A nanobody against a bacterial TfoX N-terminal domain-containing protein

Our story began with a phenylalanine in a loop of the target, a bacterial TfoX N-terminal domain-containing protein. The site around this ring combined strands bearing aromatic and aliphatic side chains with several lysines and arginines. Every structure and outcome that follows was predicted by a model, and none was measured in an experiment.

Target sequence: MPLDADLMAILLDAADGLRLVEKKRMFGFEALWGDGRIFALVWQGRISLRLPDPAAAAELAGLPGAAALTIAEGKTPQSGQRWINVPESFHDDPHQLRRWVVRAYDLALLQPLPPRRKRRTRRA

Starting nanobody: QLQLVESGGGLVQAGGSMRLSCAASGSISGYLTGWHRQAPGKQRELVAAIDEDLIMYDDSVKGRFTISRDNTKNTVYLQMNSLKVEDTAVYYCARRDSDNLDKSYWGQGTQVTVSS

Here is the predicted structure of the unmutated complex.
């Protein structure tokens, strides 16, 4: 199994040139954020992309070796099946991986920012 | 300051079930929230995490544990079934910080002990 650090390097290469991308470690995994919106992560030997467009999510999930990350067994599609593990073959296919990484990034930028606490630290 | 209070831990026989709850003093809607555990002599590890469109489980608990939440009560739950001795740990609730992506708020932890 490839190490997650190796997969993150592959993912970062696929995201090369995208603006405002930050890598952050959180909750025991690493993820990529574009302008404050999470769009990709690495967890337990897999690269996952957030695809909040149902047609895009279904397209990726339909590829051999892909799998929804966030589906509990028996949940309906309305439960937010937006995170898809890419096929492991993408780890050695930089053009295919980049196509999907860029697509996930573009979709993330179309989403509103997640809600934040109403009050930020204010000057007294 | 956001406060997280865990409850529901205790002693249980292997094969049994237990439900942990984590009540937050503020909103969990829009934030990644989850459970970590720390077994004796081990580092704290992620068990499960949830937000509006992400549910993740450590491979060792898939099929046995279920994370869920109730945003109206600002509460996250961990239903633990088919418990094993190796699930013995202190379980901590966490929620990601709103401003600093590298930080989380942490609860005090609740002990889960699974006896054979």
């Amino acid at each position: 199994m490839p190490l997650d650090a190796d997969l993150m390097a592959i993912l970062l290469d696929a995201a090369d040139g995208l603006r405002l991308v930050e890598k952050k470690r959180m909750f025991g995994f690493e993820a990529l954020w574009g302008d404050g919106r999470i769009f990709a992560l690495v967890w337990q030997g897999r690269i996952s992309l957030r695809l909040p467009d149902p047609a895009a999510a279904a397209e990726l999930a339909g590829l051999p070796g892909a799998a929804a990350l966030t589906i509990a067994e028996g949940k309906t599609p309305q439960s937010g099946q937006r995170w898809i593990n890419v096929p492991e073959s993408f780890h050695d296919d930089p053009h295919q991986l980049r196509r999907w990484v860029v697509r996930a990034y573009d979709l993330a930028l179309l989403q509103p920012l997640p809600p934040r606490r109403k009050r930020r630290t204010r000057r007294a | 300051q956001l406060q997280l209070v865990e409850s529901g831990g205790g002693l249980v026989q292997a094969g049994g079930s237990m439900r942990l709850s984590c009540a937050a003093s503020g909103s969990i809607s829009g934030y990644l929230t989850g459970w970590h555990r720390q077994a004796p002599g081990k580092q704290r590890e992620l068990v499960a995490a949830i937000d509006e469109d992400l549910i993740m489980y450590d491979d060792s608990v898939k099929g046995r544990f279920t994370i869920s939440r109730d945003n109206t009560k600002n509460t996250v739950y961990l239903q633990m079934n088919s418990l094993k001795v190796e699930d013995t740990a202190v379980y901590y609730c966490a929620r990601r910080d709103s401003d600093n992506l590298d930080k989380s708020y942490w609860g005090q932890g609740t002990q889960v002990t699974v006896s054979s």

That phenylalanine was F27, and at the start the binder surrounded it with L32, H36, L46, A49 and A94. The binder's CDR2 reached across to target W43, R50 and W83, while CDR3 met target K24, M26 and W33. Residues were numbered sequentially along each chain, with no antibody scheme. Each step made one mutation in the parent, meaning the best design so far.

Step 1. D99Y changed a CDR3 aspartate that only grazed target R116 and R117. Predicted binding stayed about the same, so the parent was kept. The tyrosine lay against target R119, binder M56 reached target L69, and binder D102 lost its salt bridge to target K24. Gains and losses may have cancelled.

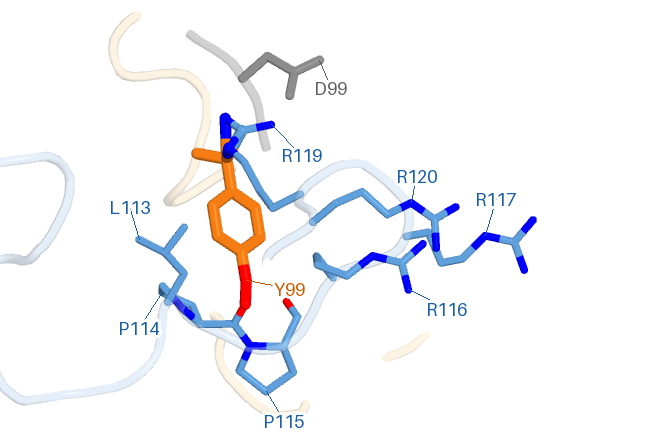
D99Y near target R116, R117 and R119, with the old side chain gray, the new one orange and target residues blue. In every panel, a dashed line is a polar contact in that particular model; the description keeps to bonds found in a majority of the models.

Step 2. L32G removed the CDR1 side chain that rested against target F27 and F29. The variant was predicted to bind far more weakly and was set aside. It could not be placed reliably, but glycine probably left a gap beside the rings and may have loosened the loop.

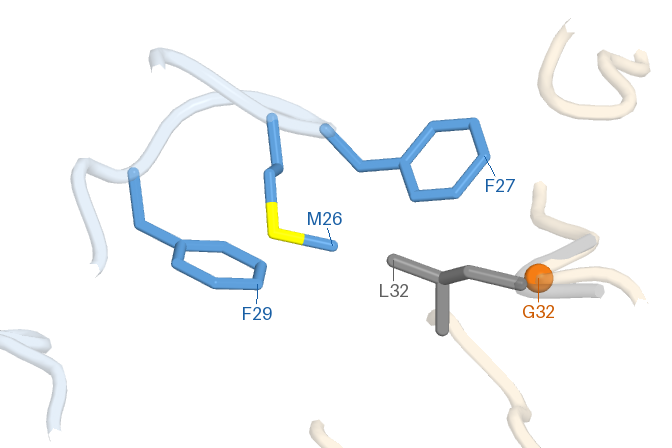
L32G with target M26, F27 and F29.

Step 3. In CDR3, D102S replaced the aspartate that formed a salt bridge with target K24. The modelled interaction was essentially unchanged, and the parent stayed. Serine only brushed target K24 and R25, which suggested that the salt bridge had contributed little, as is common for charge pairs exposed to water.

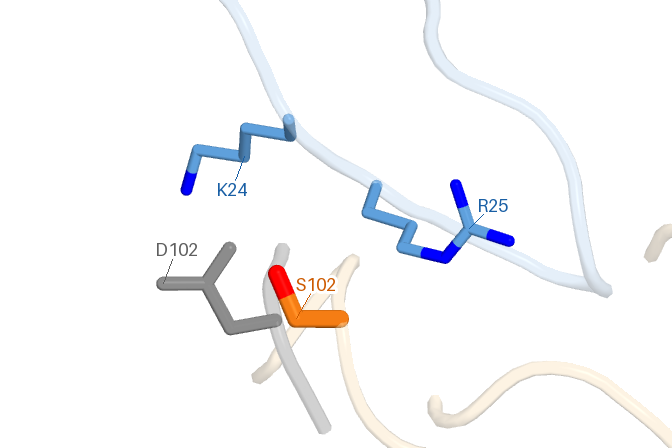
D102S beside target K24 and R25.

Step 4. L54Q put an amide in place of a CDR2 leucine nestled against target L69 and W83. This was predicted to impair binding severely, and leucine was retained. No dependable structure emerged. Glutamine probably paid a price for shedding water at a surface better suited to a hydrocarbon.

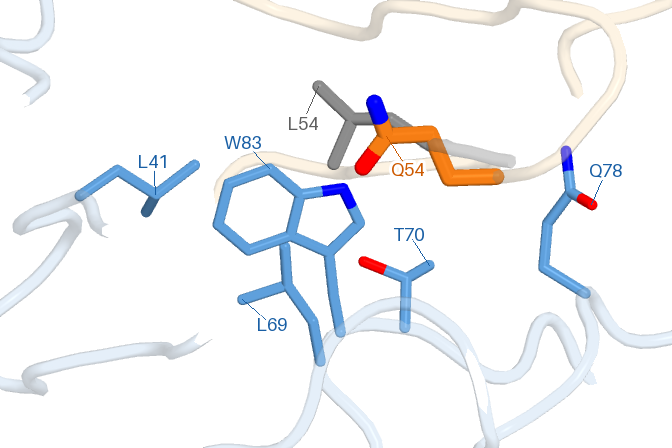
L54Q among target L41, L69, T70 and W83.

Step 5. D102F returned to the partner of target K24, this time with an aromatic ring. The variant was expected to be a much weaker binder and was dropped. Its contacts were uncertain. Since serine had been tolerated here, the bulky, nonpolar ring was a likelier cause than the missing charge.

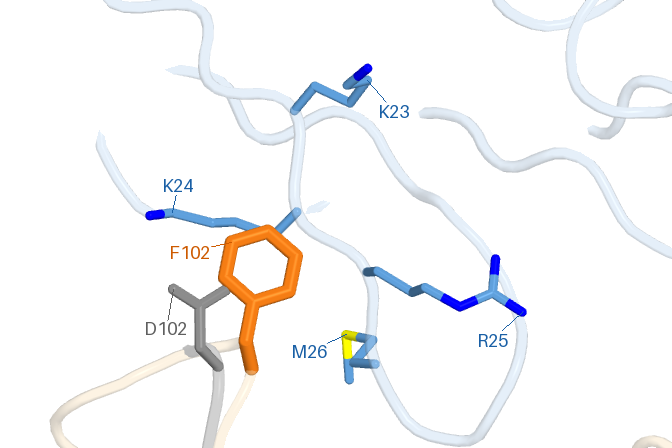
D102F laid onto the parent's pose, with target K23, K24, R25 and M26.

Step 6. D53N neutralized a CDR2 aspartate that formed salt bridges with target R50 and R82. The modelled interaction got far weaker, so aspartate stayed. There was no trustworthy complex to inspect, but asparagine has nearly the same shape, which pointed to the negative charge as the important feature.

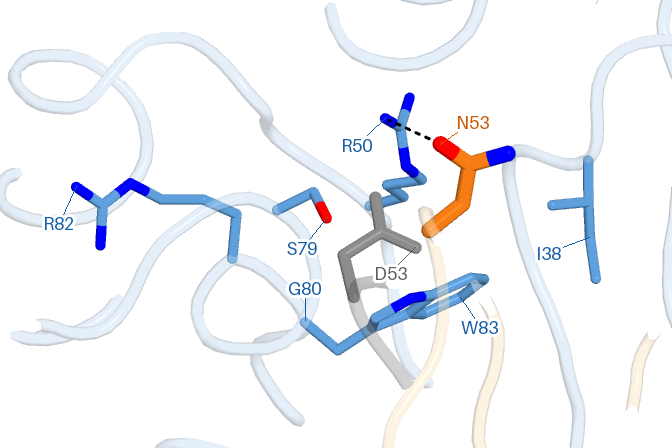
D53N with target R50, R82 and W83.

Step 7. S104I enlarged a CDR3 serine at the very edge of target F27. The variant was predicted to bind about as tightly as the parent and was not adopted. Isoleucine did settle against the ring, but extra contact with an already well surrounded residue apparently added little.

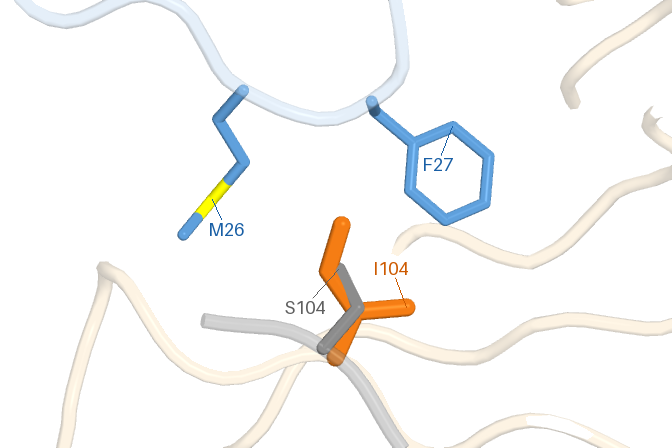
S104I next to target M26 and F27.

Step 8. L32A shortened the leucine lying on target F27 and F29 to a methyl group. Predicted binding was far weaker, with no reliable placement, and the parent stood. Alanine lacks the unusual flexibility of glycine, so the simplest explanation for both results was the loss of leucine's hydrophobic reach.

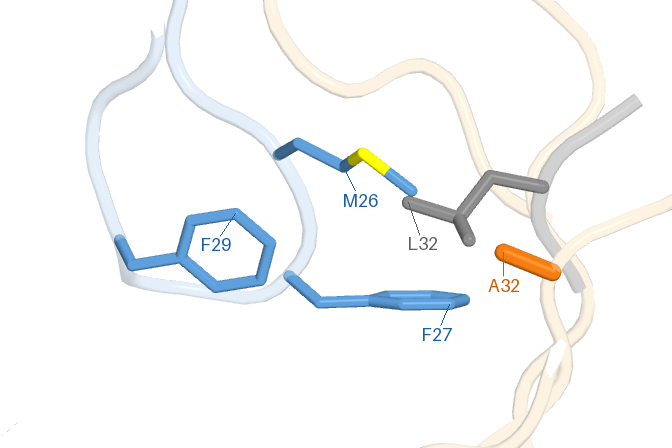
L32A with target M26, F27 and F29.

Step 9. Y57R exchanged a CDR2 tyrosine that had only glancing contact with target W43 and Q44. The variant was predicted to bind more weakly and was left behind. Its position was uncertain, and such light contacts did not explain the loss. The ring may have helped support the binder's own structure.

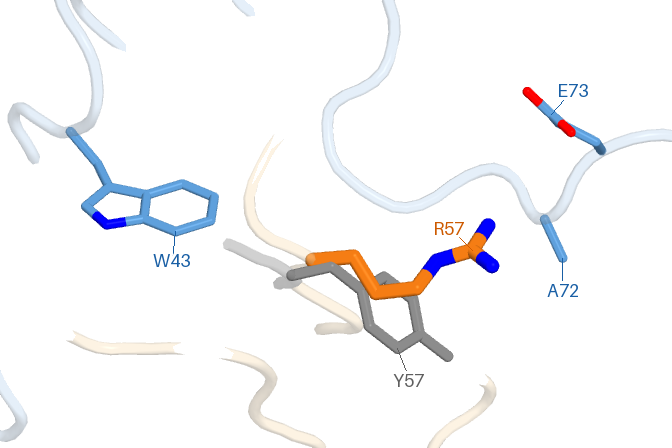
Y57R near target W43, A72 and E73.

Step 10. G34N added a side chain to a CDR1 glycine just within reach of target F27. A much weaker binder was expected, so glycine remained. No clear arrangement was found. Perhaps the absence of a side chain had left room that the target's ring needed.

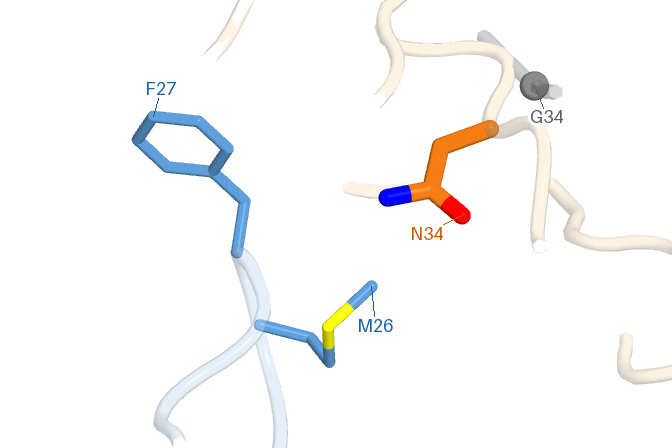
G34N beside target M26 and F27.

Step 11. D58S altered the CDR2 aspartate that was hydrogen-bonded to target Q44. It was predicted to leave binding much as it was, and the parent carried on. Serine kept a hydrogen bond to Q44 and also leaned on target W43, so a small polar group seemed sufficient, charged or not.

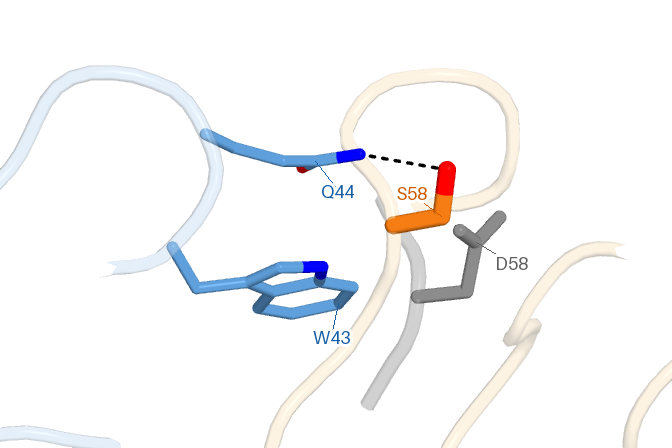
D58S with target W43 and Q44.

Step 12. M56F swapped the CDR2 methionine lying against target F29 and W43 for a ring. The modelled interaction became much weaker, and the mutation was discarded. The model gave no firm geometry. Both residues are hydrophobic, so shape probably mattered: methionine can bend into spaces that a rigid ring cannot enter.

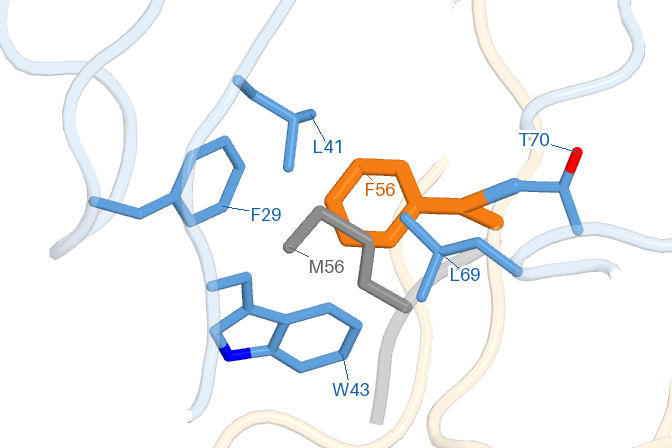
M56F among target F29, L41, W43 and L69.

Step 13. R96A trimmed a CDR3 arginine that lay along target M26. This variant was predicted to bind more tightly and became the parent. Alanine sat against target F27, while the salt bridge from binder D102 to target K24 disappeared. Removing a long, charged side chain plausibly made this nonpolar patch easier to bury.

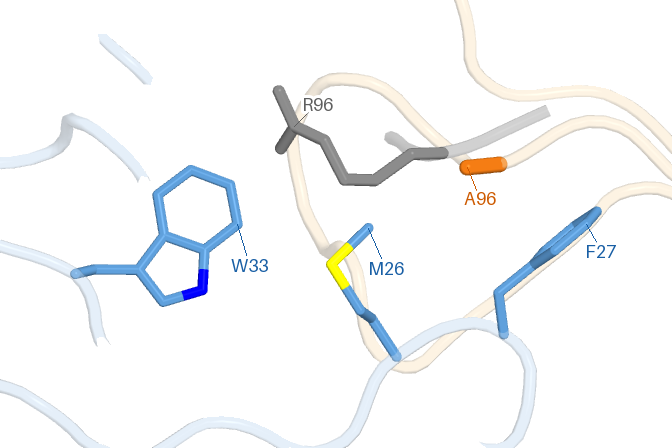
R96A with target M26, F27 and W33.

Step 14. On that parent, T33M replaced a CDR1 threonine that scarcely met target F27. The modelled interaction got much stronger, and the mutation was carried forward. Methionine hardly touched F27 either, so direct contact did not explain the gain. Elsewhere, binder L32 traded target F29 for M26, binder L46 gained contact with F29, binder D51 made a backbone hydrogen bond to target Q81, and binder L54 left target L69. The effect may have come from a resettling of the binder's loops.

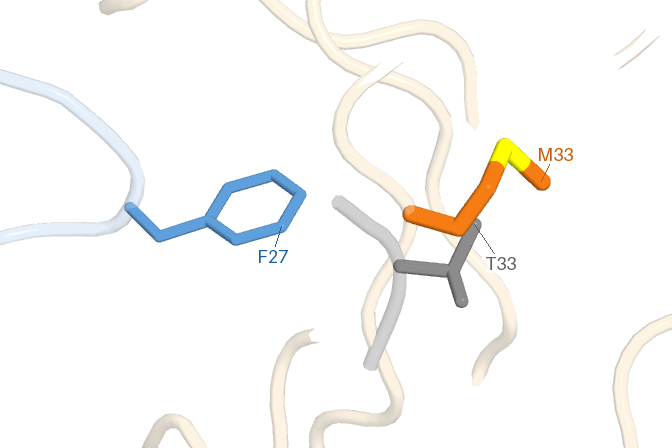
T33M near target F27.

Step 15. D51E lengthened a CDR2 aspartate that now had a salt bridge to target K118 as well as its bond to Q81. Predicted binding hardly moved, and the parent remained R96A+T33M. Glutamate paired with target R116 instead. Binder E52 and I55 lost their contacts with Q81, and binder D53 exchanged its backbone hydrogen bond to target W83 for another hydrogen bond to that residue. One polar arrangement seemed as good as the other.

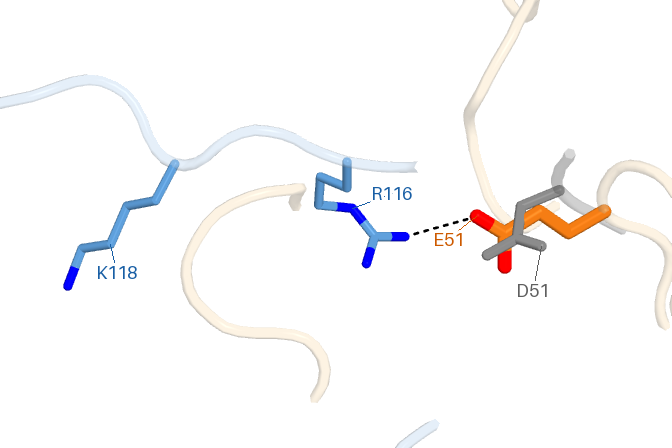
D51E with target R116 and K118.

Step 16. D51Y put a ring in place of the same aspartate, the partner of target Q81 and K118. It was predicted to improve binding and joined the parent. Tyrosine lay against target W33 and I38. The surrounding contacts changed just as they had with glutamate, so the benefit probably came from the ring covering this hydrophobic strand surface.

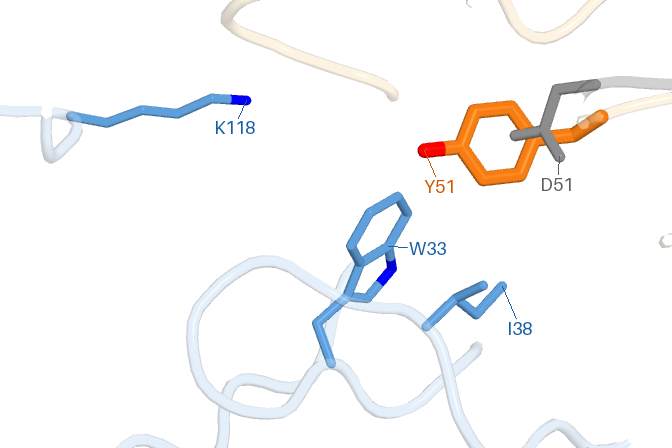
D51Y with target W33, I38 and K118.

Step 17. A94F enlarged a CDR3 alanine in direct contact with target F27. The variant was expected to be a far weaker binder and was not kept. Phenylalanine still met F27, but the binder shifted. Its Y51, L54 and W106 picked up target M26, F29 and F27 respectively, while its L46, A49 and L101 let go of target F29, F27 and W33. The added bulk probably pushed the binder out of a better fit.

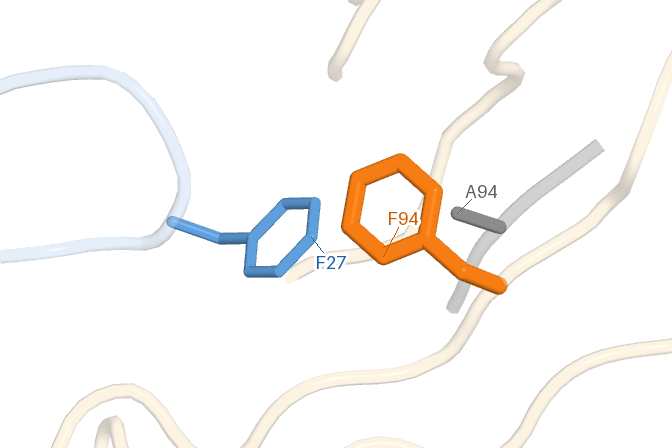
A94F beside target F27.

Step 18. M33W placed a tryptophan where the binder's methionine skimmed target F27. The modelled interaction was about as strong as before, so methionine stayed. The new ring also made little contact, while binder L101 gained target K24 and binder A49 lost F27. Either large, hydrophobic residue seemed to serve better than threonine, presumably indirectly.

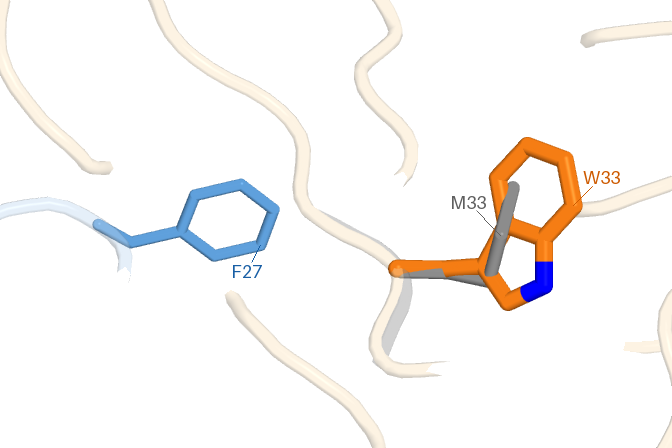
M33W near target F27.

Step 19. L54W enlarged the CDR2 leucine, which by now rested on target L41 and W83. The variant was predicted to bind much more weakly, and leucine was kept. No credible placement emerged. Together with the glutamine result, this suggested a space that required both nonpolar character and moderate size.

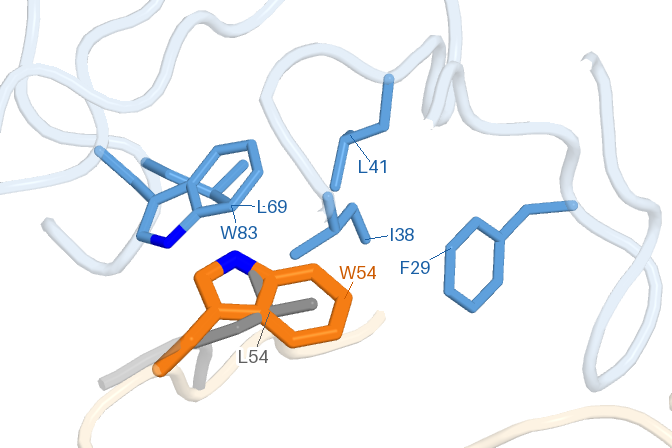
L54W laid onto the parent's pose, with target F29, I38, L41, L69 and W83.

The best design of the series was therefore T33M+D51Y+R96A. It was predicted to bind far more tightly than the starting nanobody, and its interface was modelled with confidence.

Final sequence: QLQLVESGGGLVQAGGSMRLSCAASGSISGYLMGWHRQAPGKQRELVAAIYEDLIMYDDSVKGRFTISRDNTKNTVYLQMNSLKVEDTAVYYCARADSDNLDKSYWGQGTQVTVSS

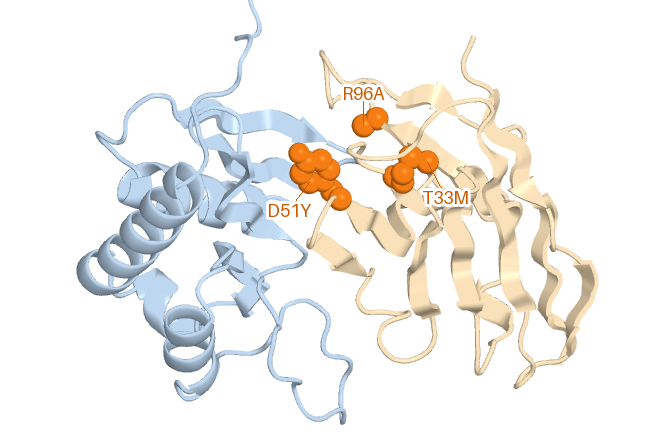
The whole final complex, with the target pale blue, the binder pale orange and the side chains that differ from the start as orange spheres.

So what did this target want from a binder? The predictions favored a close, largely nonpolar enclosure for target F27, built from binder L32, H36, L46, A49, A94 and A96. Size mattered in both directions: position 32 needed the reach of leucine, whereas glycine at 34 and alanine at 94 and 96 did better than the larger residues compared with them. Nearby, binder position 33 favored methionine or tryptophan despite little direct contact.

In CDR2, the predictions favored tyrosine at 51 over target W33 and I38, a negative charge at 53 facing target R50, leucine at 54 against target L41 and W83, and flexible methionine at 56 against target F29 and W43. Tyrosine was preferred to arginine at 57, while the acidic charges at binder 58, 99 and 102 each appeared dispensable in the starting design. The changes to avoid, by these predictions, were shrinking 32, neutralizing 53, making 54 polar, crowding 34, and forcing large rings into 54, 56, 94 or 102.